# Design review: a minibinder against a Vigna cyclin

The target is a cyclin from Vigna.

Target sequence: MTIIRSEVFKSLELGRVSETPLLKLCSILERSILKNEKLLVSGGNYDPVTIFHGSKAPDMSVTQYMDRIFKYSNCSPSCFLIAHIYMERFFHNNGGYLTSFNAHRLLITTIMVAAKFLDHKYYSNAYFAKVGGVSTEEMNRMEIEFLFHLKFKLFVTTELFLKYCDKLDNMCM

Starting binder: MKVEKGEVLLTKEEIEEILEKLEELGSEDASVEVDNVSFFKQGDEEQPLAGVKYDENGDLKILRVKLE

This is the structural model for those sequences.
């Protein structure tokens, strides 16, 4: 593919904070959390507790947390979509569900890992920890745990990336 | 083997040797260390290996493996 025509991809490449694609991604995550928490309340589904689970659901919404990371991380906008792909791989490999108890820790971890793999320049683990509201030690542990759970499958093809962009482009808010 | 700017360059022979060693170890969590870079099997034909190393501050660097 020699030409990329997705409006989502163009917006992500331009790095604009007010762009609709980031809001669409946040909506996907919030819808997924709501769906998953309903399934877990109904019983019969297993959600293993991991290092990514907090003791209680954070007061800050996923959308607010994502906006904070976007404002302070200086990550390429593509890193946010890549992080979403990484989270899907994580749950595919290990089971479990995205919930309000694990979403924040998974988000800061996956975005940092995406930045390290994709960006030429990125902030330290201590800085990402500050942005994410975790200790540096927690950030370091989550990074290693995530990489092993992802089986180090970090490469995302252009085809797969564009597939996710098309999904966002066609999404009704 | 050369390590530069978020990449590690390996010859085809080096990649094959590391993959063979990883297969002999048999664990999905296995790694092979060469010159302070730890290599893991990534399970992708275009990018069969992932590389990591610690920087001077103790932060993990994630390296793209490229054919020399």
């Amino acid at each position: 593919m020699t030409i990329i025509r997705s409006e989502v991809f163009k917006s992500l490449e331009l790095g604009r904070v007010s762009e609709t694609p980031l809001l669409k991604l946040c909506s996907i995550l919030e819808r997924s959390i709501l769906k998953n928490e309903k399934l877990l309340v109904s019983g019969g589904n297993y959600d293993p507790v991991t290092i990514f689970h907090g003791s209680k659901a954070p007061d800050m919404s996923v959308t607010q947390y994502m906006d904070r990371i976007f404002k302070y991380s200086n990550c390429s906008p593509s890193c946010f979509l890549i992080a979403h792909i990484y989270m899907e791989r994580f749950f595919h490999n290990n089971g479990g569900y995205l919930t309000s108890f694990n979403a924040h820790r998974l988000l800061i971890t996956t975005i940092m890992v995406a930045a390290k793999f994709l960006d030429h320049k990125y902030y330290s683990n201590a800085y990402f920890a500050k942005v994410g509201g975790v200790s540096t030690e927690e950030m370091n542990r989550m990074e290693i745990e995530f990489l092993f759970h992802l089986k180090f499958k970090l490469f995302v093809t252009t085809e797969l990336f564009l597939k996710y962009c098309d999904k966002l482009d066609n999404m009704c808010m | 083997m050369k390590v530069e700017k978020g990449e590690v360059l390996l010859t085809k022979e080096e990649i094959e040797e590391i993959l063979e060693k990883l297969e002999e170890l048999g664990s999905e969590d296995a790694s092979v260390e060469v010159d302070n870079v730890s290599f893991f099997k990534q399970g992708d034909e275009e990018q069969p290996l992932a590389g990591v190393k610690y920087d001077e501050n103790g932060d993990l660097k994630i390296l793209r493996v490229k054919l020399e």

All structures and binding effects here are computed rather than measured, and may be mistaken.

## Round 1. Binder position 60

Binding-wise, the variant with tyrosine in place of Leu60 is predicted to be severely impaired. Leu60, on binder strand 6, rests against target Glu143 and hydrogen-bonds through its backbone to target Lys116. With tyrosine, the binder has no reliable placement, perhaps because the rigid ring is too bulky here. The starting design remains the template.

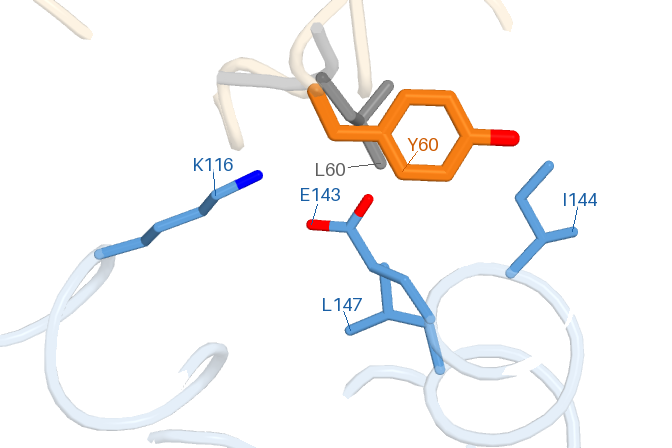
Tyrosine (orange) in place of binder Leu60 (gray), with target Lys116, Glu143, Ile144 and Leu147 in blue. In every panel, a dashed line is a polar contact in that particular model; the text follows the consensus of the predictions, so the two can differ.

## Round 2. Binder position 64

With leucine in place of Arg64, predicted binding to the target is greatly impaired. This strand 6 arginine lies against target Phe117 and hydrogen-bonds to its backbone. Leucine only grazes target Ile3 and Arg5, which suggests that the Phe117 contact depends on a long side chain able to donate a hydrogen bond. Arg64 stays.

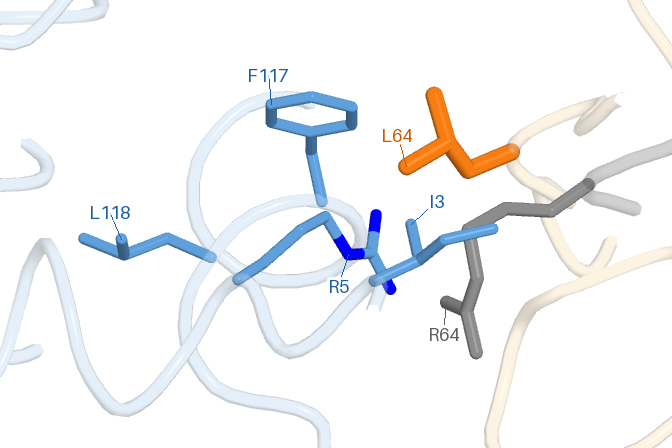
Leucine in place of binder Arg64, with target Ile3, Arg5, Phe117 and Leu118.

## Round 3. Binder position 59

Here alanine in place of Asp59 is examined. Predicted binding is sharply diminished by it. Asp59, also on strand 6, sits against target Asn125 and hydrogen-bonds to its backbone. A methyl group cannot accept that bond, which may be why the variant finds no convincing position on the target. Asp59 stays.

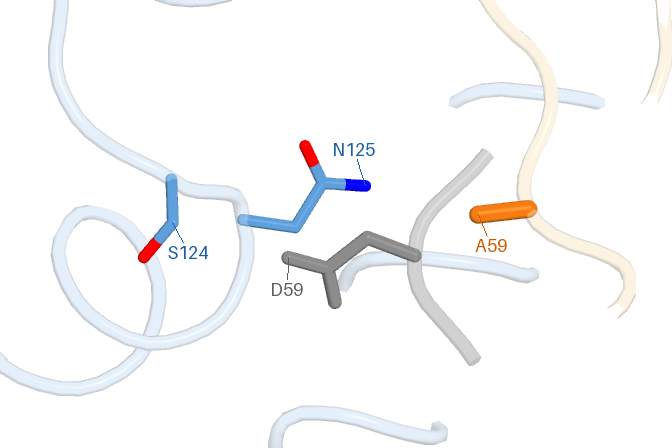
Alanine in place of binder Asp59, with target Ser124 and Asn125.

## Round 4. Binder positions 28 and 62

Putting leucine in place of Glu28 and valine in place of Ile62 is expected to leave a much weaker binder. In the template, loop residue Glu28 forms a salt bridge with target Lys151, while Ile62 on strand 6 nestles among target Val113, Lys116, Phe117, Leu147 and Leu154. The variant cannot be placed with confidence. The lost charge, the smaller hydrophobic side chain or both could be responsible, and neither change is kept.

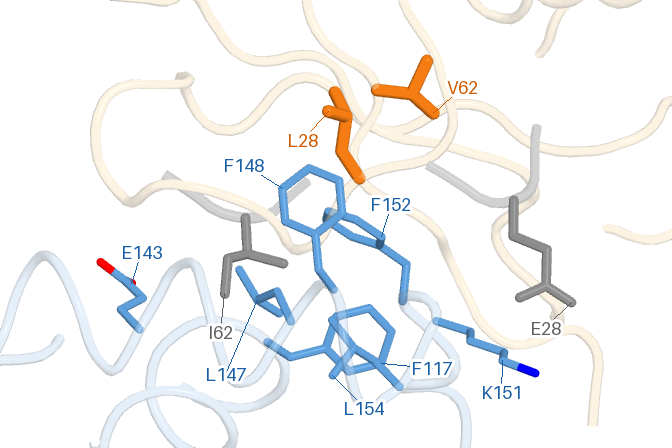
Leucine in place of binder Glu28 and valine in place of Ile62, laid onto the template's pose, with target Phe117, Leu147, Lys151 and Leu154.

## Round 5. Binder positions 42 and 64

Here is the call for phenylalanine in place of Gln42 and lysine in place of Arg64: predicted binding is far down. The new ring lies along target residues 152 to 155, but gives up the loop glutamine's hydrogen bonds to the backbone of target Leu154 and Phe155. Lysine retains arginine's contacts with target Phe117, while binder Ile62 loses touch with target Val113. The missing hydrogen bonds are a plausible cause, although neither change is isolated. The template stands.

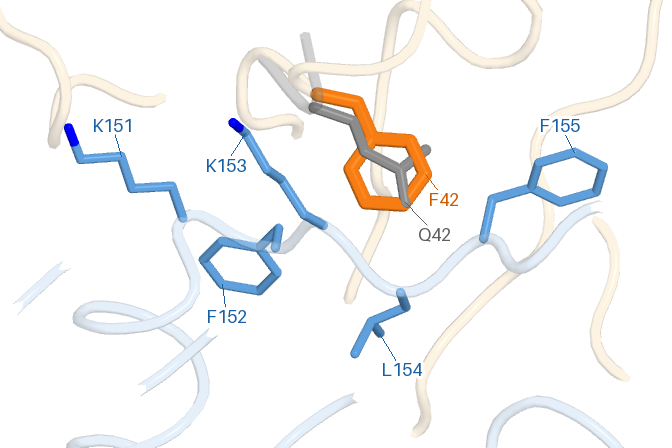
Phenylalanine in place of binder Gln42, with target Phe152, Lys153, Leu154 and Phe155.

## Round 6. Binder positions 44 and 62

Against the template, the variant with phenylalanine in place of Asp44 and glutamine in place of Ile62 is predicted to bind far more weakly. No dependable bound arrangement emerges. Asp44, in a loop, only brushes target Phe155, whereas Ile62 occupies a largely hydrophobic patch. Burying a polar amide there is probably costly, though the added ring may contribute. Both changes are dropped.

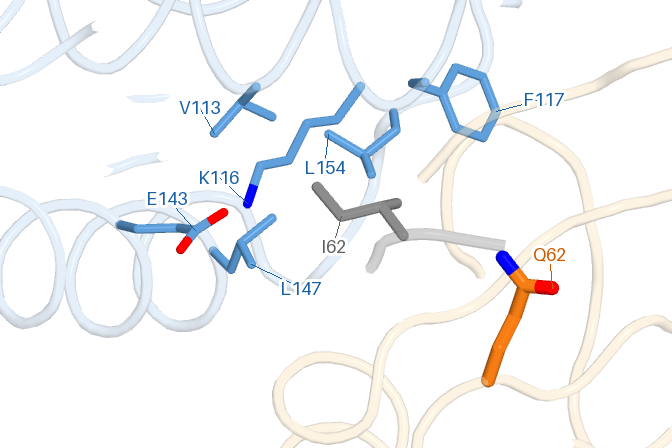
Glutamine in place of binder Ile62, laid onto the template's pose, with target Val113, Phe117, Leu147 and Leu154.

## Round 7. Binder positions 29 and 44

Binding-wise, the variant with asparagine in place of both Asp29 and Asp44 is predicted to be improved. Loop residue 29 still rests on target Phe148, and residue 44 now settles against target Phe155. Target Phe152 gains contact with binder Val52 and loses it with binder Gln42. Neutral amides may suit these aromatic surfaces better than carboxylates, but the credit cannot be divided. This variant becomes the template.

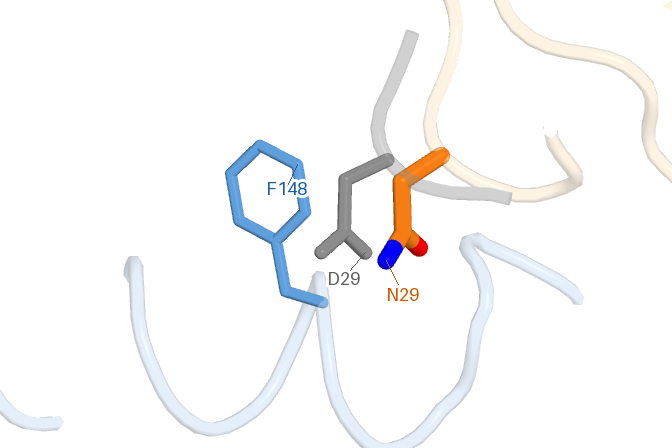
Asparagine in place of binder Asp29, with target Phe148.

## Round 8. Binder position 61

With glutamine in place of Lys61, predicted binding to the target is essentially preserved. Either side chain at this strand 6 position only skims target Tyr122, so the charge appears to matter little. The template keeps Lys61.

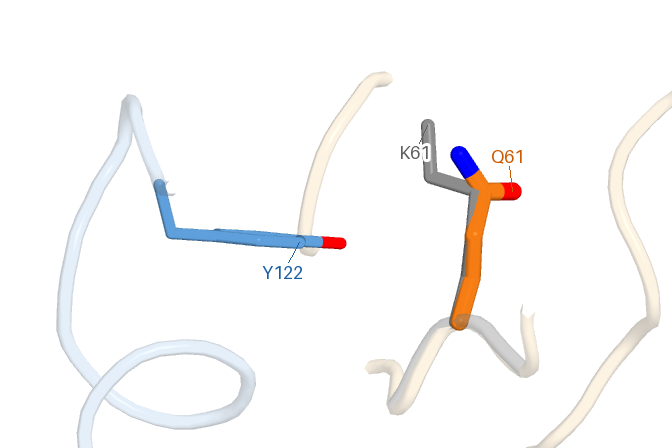
Glutamine in place of binder Lys61, with target Tyr122.

## Round 9. Binder position 50

Here valine in place of Ala50 is examined. Modelled binding is enhanced by it. In the template, this strand 5 alanine hardly reaches target Phe152. Valine presses against both target Phe117 and Phe152, and binder Ile62 regains contact with target Leu154. The extra methyl groups probably fill space beside the aromatic rings. Val50 joins the template.

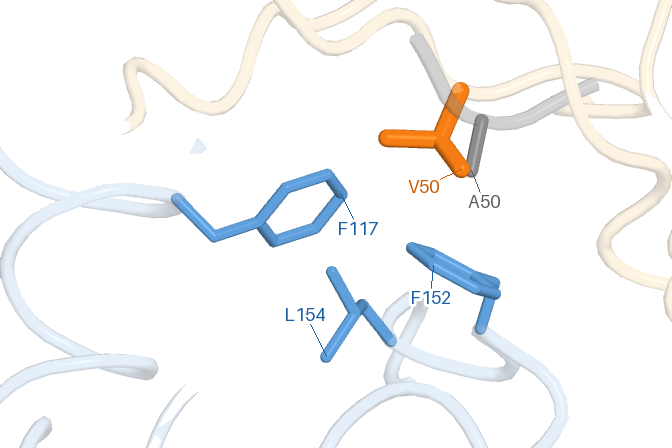
Valine in place of binder Ala50, with target Phe117, Phe152 and Leu154.

## Round 10. Binder position 28

Putting aspartate in place of Glu28 is expected to leave an about equally good binder. The shorter acid still lies against target Lys151 and keeps the salt bridge, so this loop seems to accommodate either length. Glu28 stays.

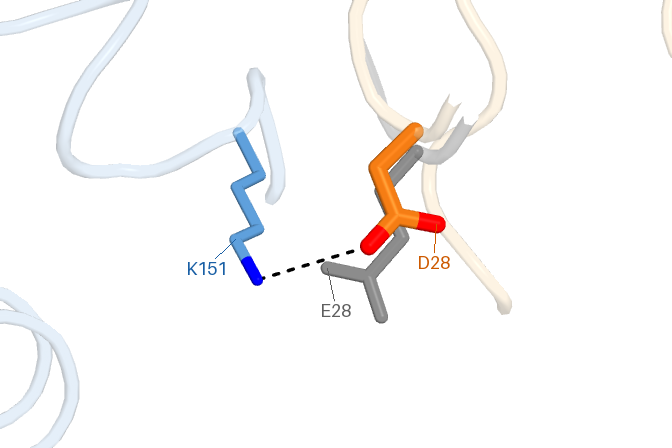
Aspartate in place of binder Glu28, with target Lys151.

## Round 11. Binder positions 6 and 44

Here is the call for asparagine in place of Gly6 and serine in place of Asn44: predicted binding is about flat. Loop residue 6, previously without a lasting target contact, gains a hydrogen bond to the backbone of target Asp119. The smaller serine keeps only a glancing contact with target Phe155. The effects may cancel, or both may be small. Neither change is carried forward.

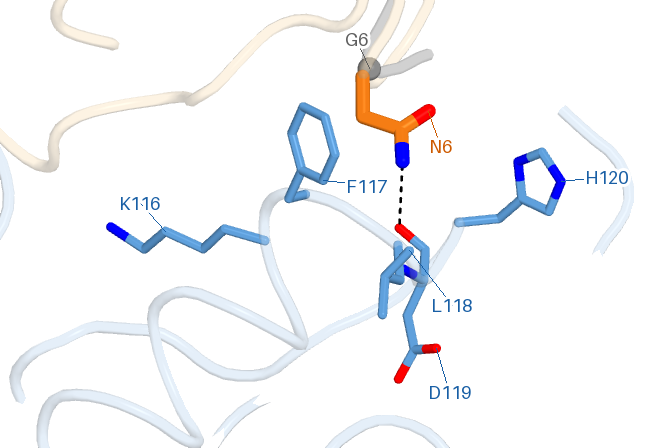
Asparagine in place of binder Gly6, with target residues Lys116 to His120.

## Round 12. Binder position 47

The variant with asparagine in place of Gln47 and the template are predicted to bind about the same. The shorter loop amide still leans on target Phe155. Binder Gln42 loses its hydrogen bond to the backbone of target Leu154, apparently at little cost. Gln47 stays.

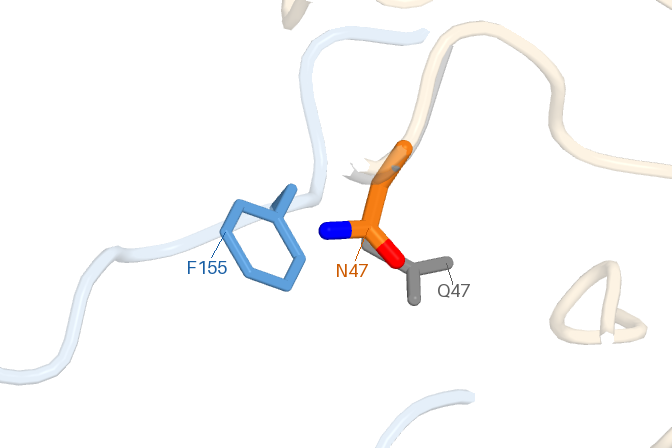
Asparagine in place of binder Gln47, with target Phe155.

## Round 13. Binder positions 59 and 62

Binding-wise, the variant with glutamate in place of Asp59 and valine in place of Ile62 is predicted to be heavily impaired. Glutamate keeps the hydrogen bond to target Asn125, adding contact with target Ser124 and a salt bridge to target Lys116. Valine, however, scarcely reaches the patch that isoleucine fills. Looser packing would fit round 4 as well, but valine is never tested alone and the longer acid could carry its own cost. The template stands.

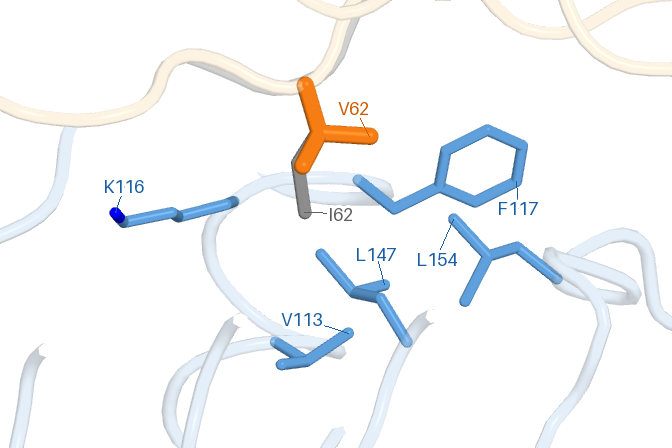
Valine in place of binder Ile62, with target Val113, Lys116, Phe117, Leu147 and Leu154.

## Round 14. Binder position 61

With glutamine in place of Lys61, now on the template carrying Val50, predicted binding is again essentially preserved. Contact with target Tyr122 is marginal before and after, as in round 8. Lys61 stays.

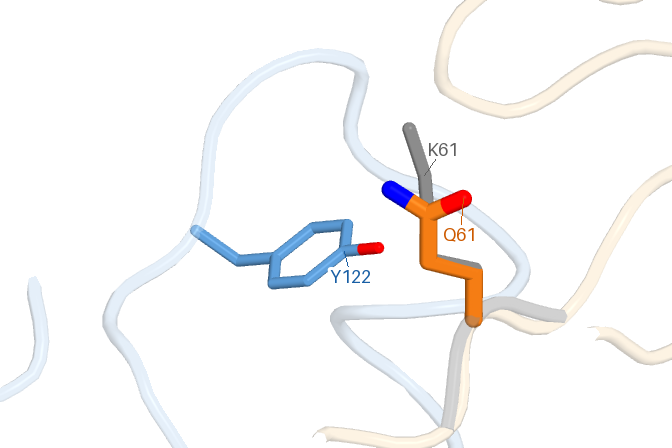
Glutamine in place of binder Lys61, with target Tyr122.

## Round 15. Binder positions 40 and 46

Here methionine in place of Phe40 and alanine in place of Glu46 are examined. Predicted binding is diminished by the pair. Phe40, on strand 4, spans target Phe148 and Phe152, whereas methionine reaches only Phe152. Loop residue 46 gives up a faint contact with target Phe155, and binder Ile62 parts from target Val113. Lost aromatic packing seems the likeliest cause, though the changes are not separated. Neither is kept.

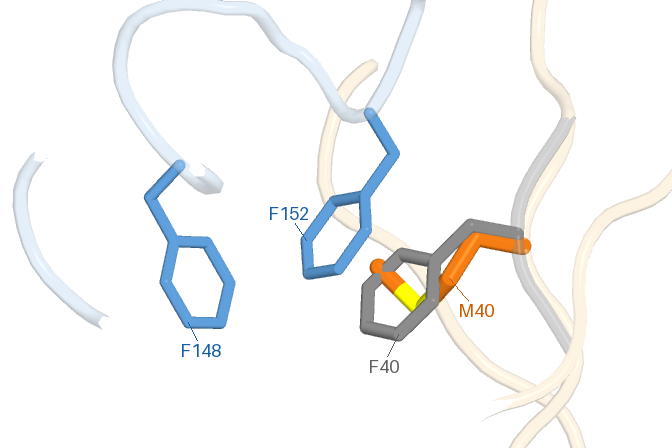
Methionine in place of binder Phe40, with target Phe148 and Phe152.

## Round 16. Binder positions 29 and 60

Putting glutamine in place of Asn29 and lysine in place of Leu60 is expected to leave a weaker binder. Glutamine still rests on target Phe148. Lysine preserves leucine's contacts with target Lys116 and Glu143 and also reaches target Ile144. Binder Ile62 again loses target Val113, but the contacts do not clearly explain the decline. The template stands.

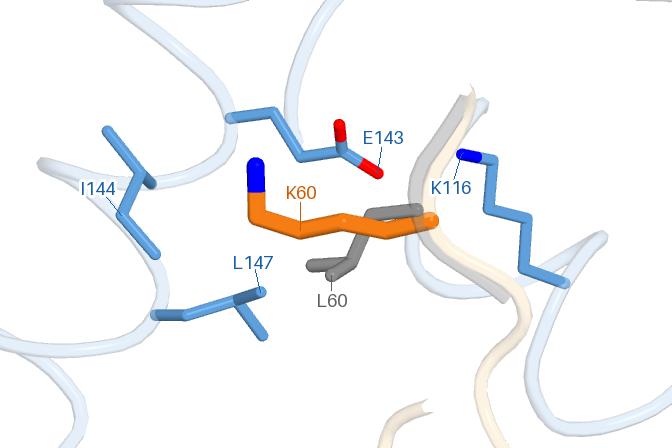
Lysine in place of binder Leu60, with target Lys116, Glu143, Ile144 and Leu147.

## The resulting design

The best design carries asparagine in place of Asp29 and Asp44, and valine in place of Ala50. It is predicted to bind far better than the starting design, with a confidently modelled interface.

Final binder: MKVEKGEVLLTKEEIEEILEKLEELGSENASVEVDNVSFFKQGNEEQPLVGVKYDENGDLKILRVKLE

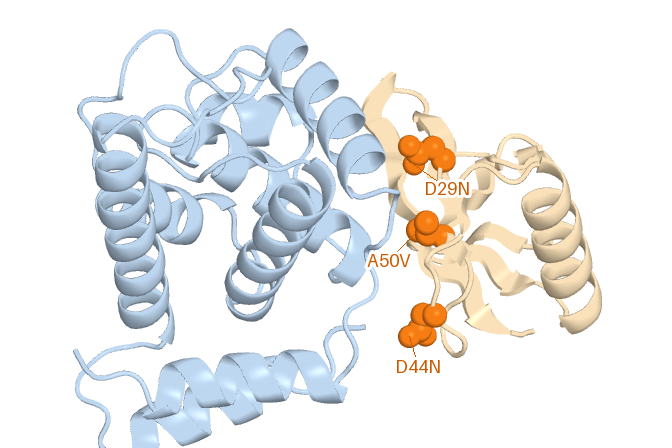
The final complex, with the target pale blue, the binder pale orange and the changed side chains Asn29, Asn44 and Val50 as orange spheres.

## What this target wants from a binder

The predictions favor a well-filled hydrophobic center. Binder Ile62 sits among target Val113, Phe117, Leu147 and Leu154, binder Val50 meets target Phe117 and Phe152, and binder Phe40 spans target Phe148 and Phe152, with binder Val52 also on Phe152. Of these, only Val50 is supported by an isolated change.

Around that center, they favor binder side chains that hydrogen-bond to the target's backbone: Asp59 to target Asn125, Arg64 to target Phe117 and, less certainly, Gln42 to target Leu154 and Phe155. Leucine is the preferred residue of those tried at binder position 60, and the asparagine pair at 29 and 44 is favored over aspartates. Either acid serves at binder position 28, opposite target Lys151, while binder positions 47 and 61 tolerate the amides tried.

The predictions argue against tyrosine at binder position 60, alanine at 59 and leucine at 64. Paired changes also caution against a smaller or polar residue at 62, removing the ring at 40 and introducing one at 42. Added contacts at the edge bring no predicted gain in variants where the packing around position 62 loosens.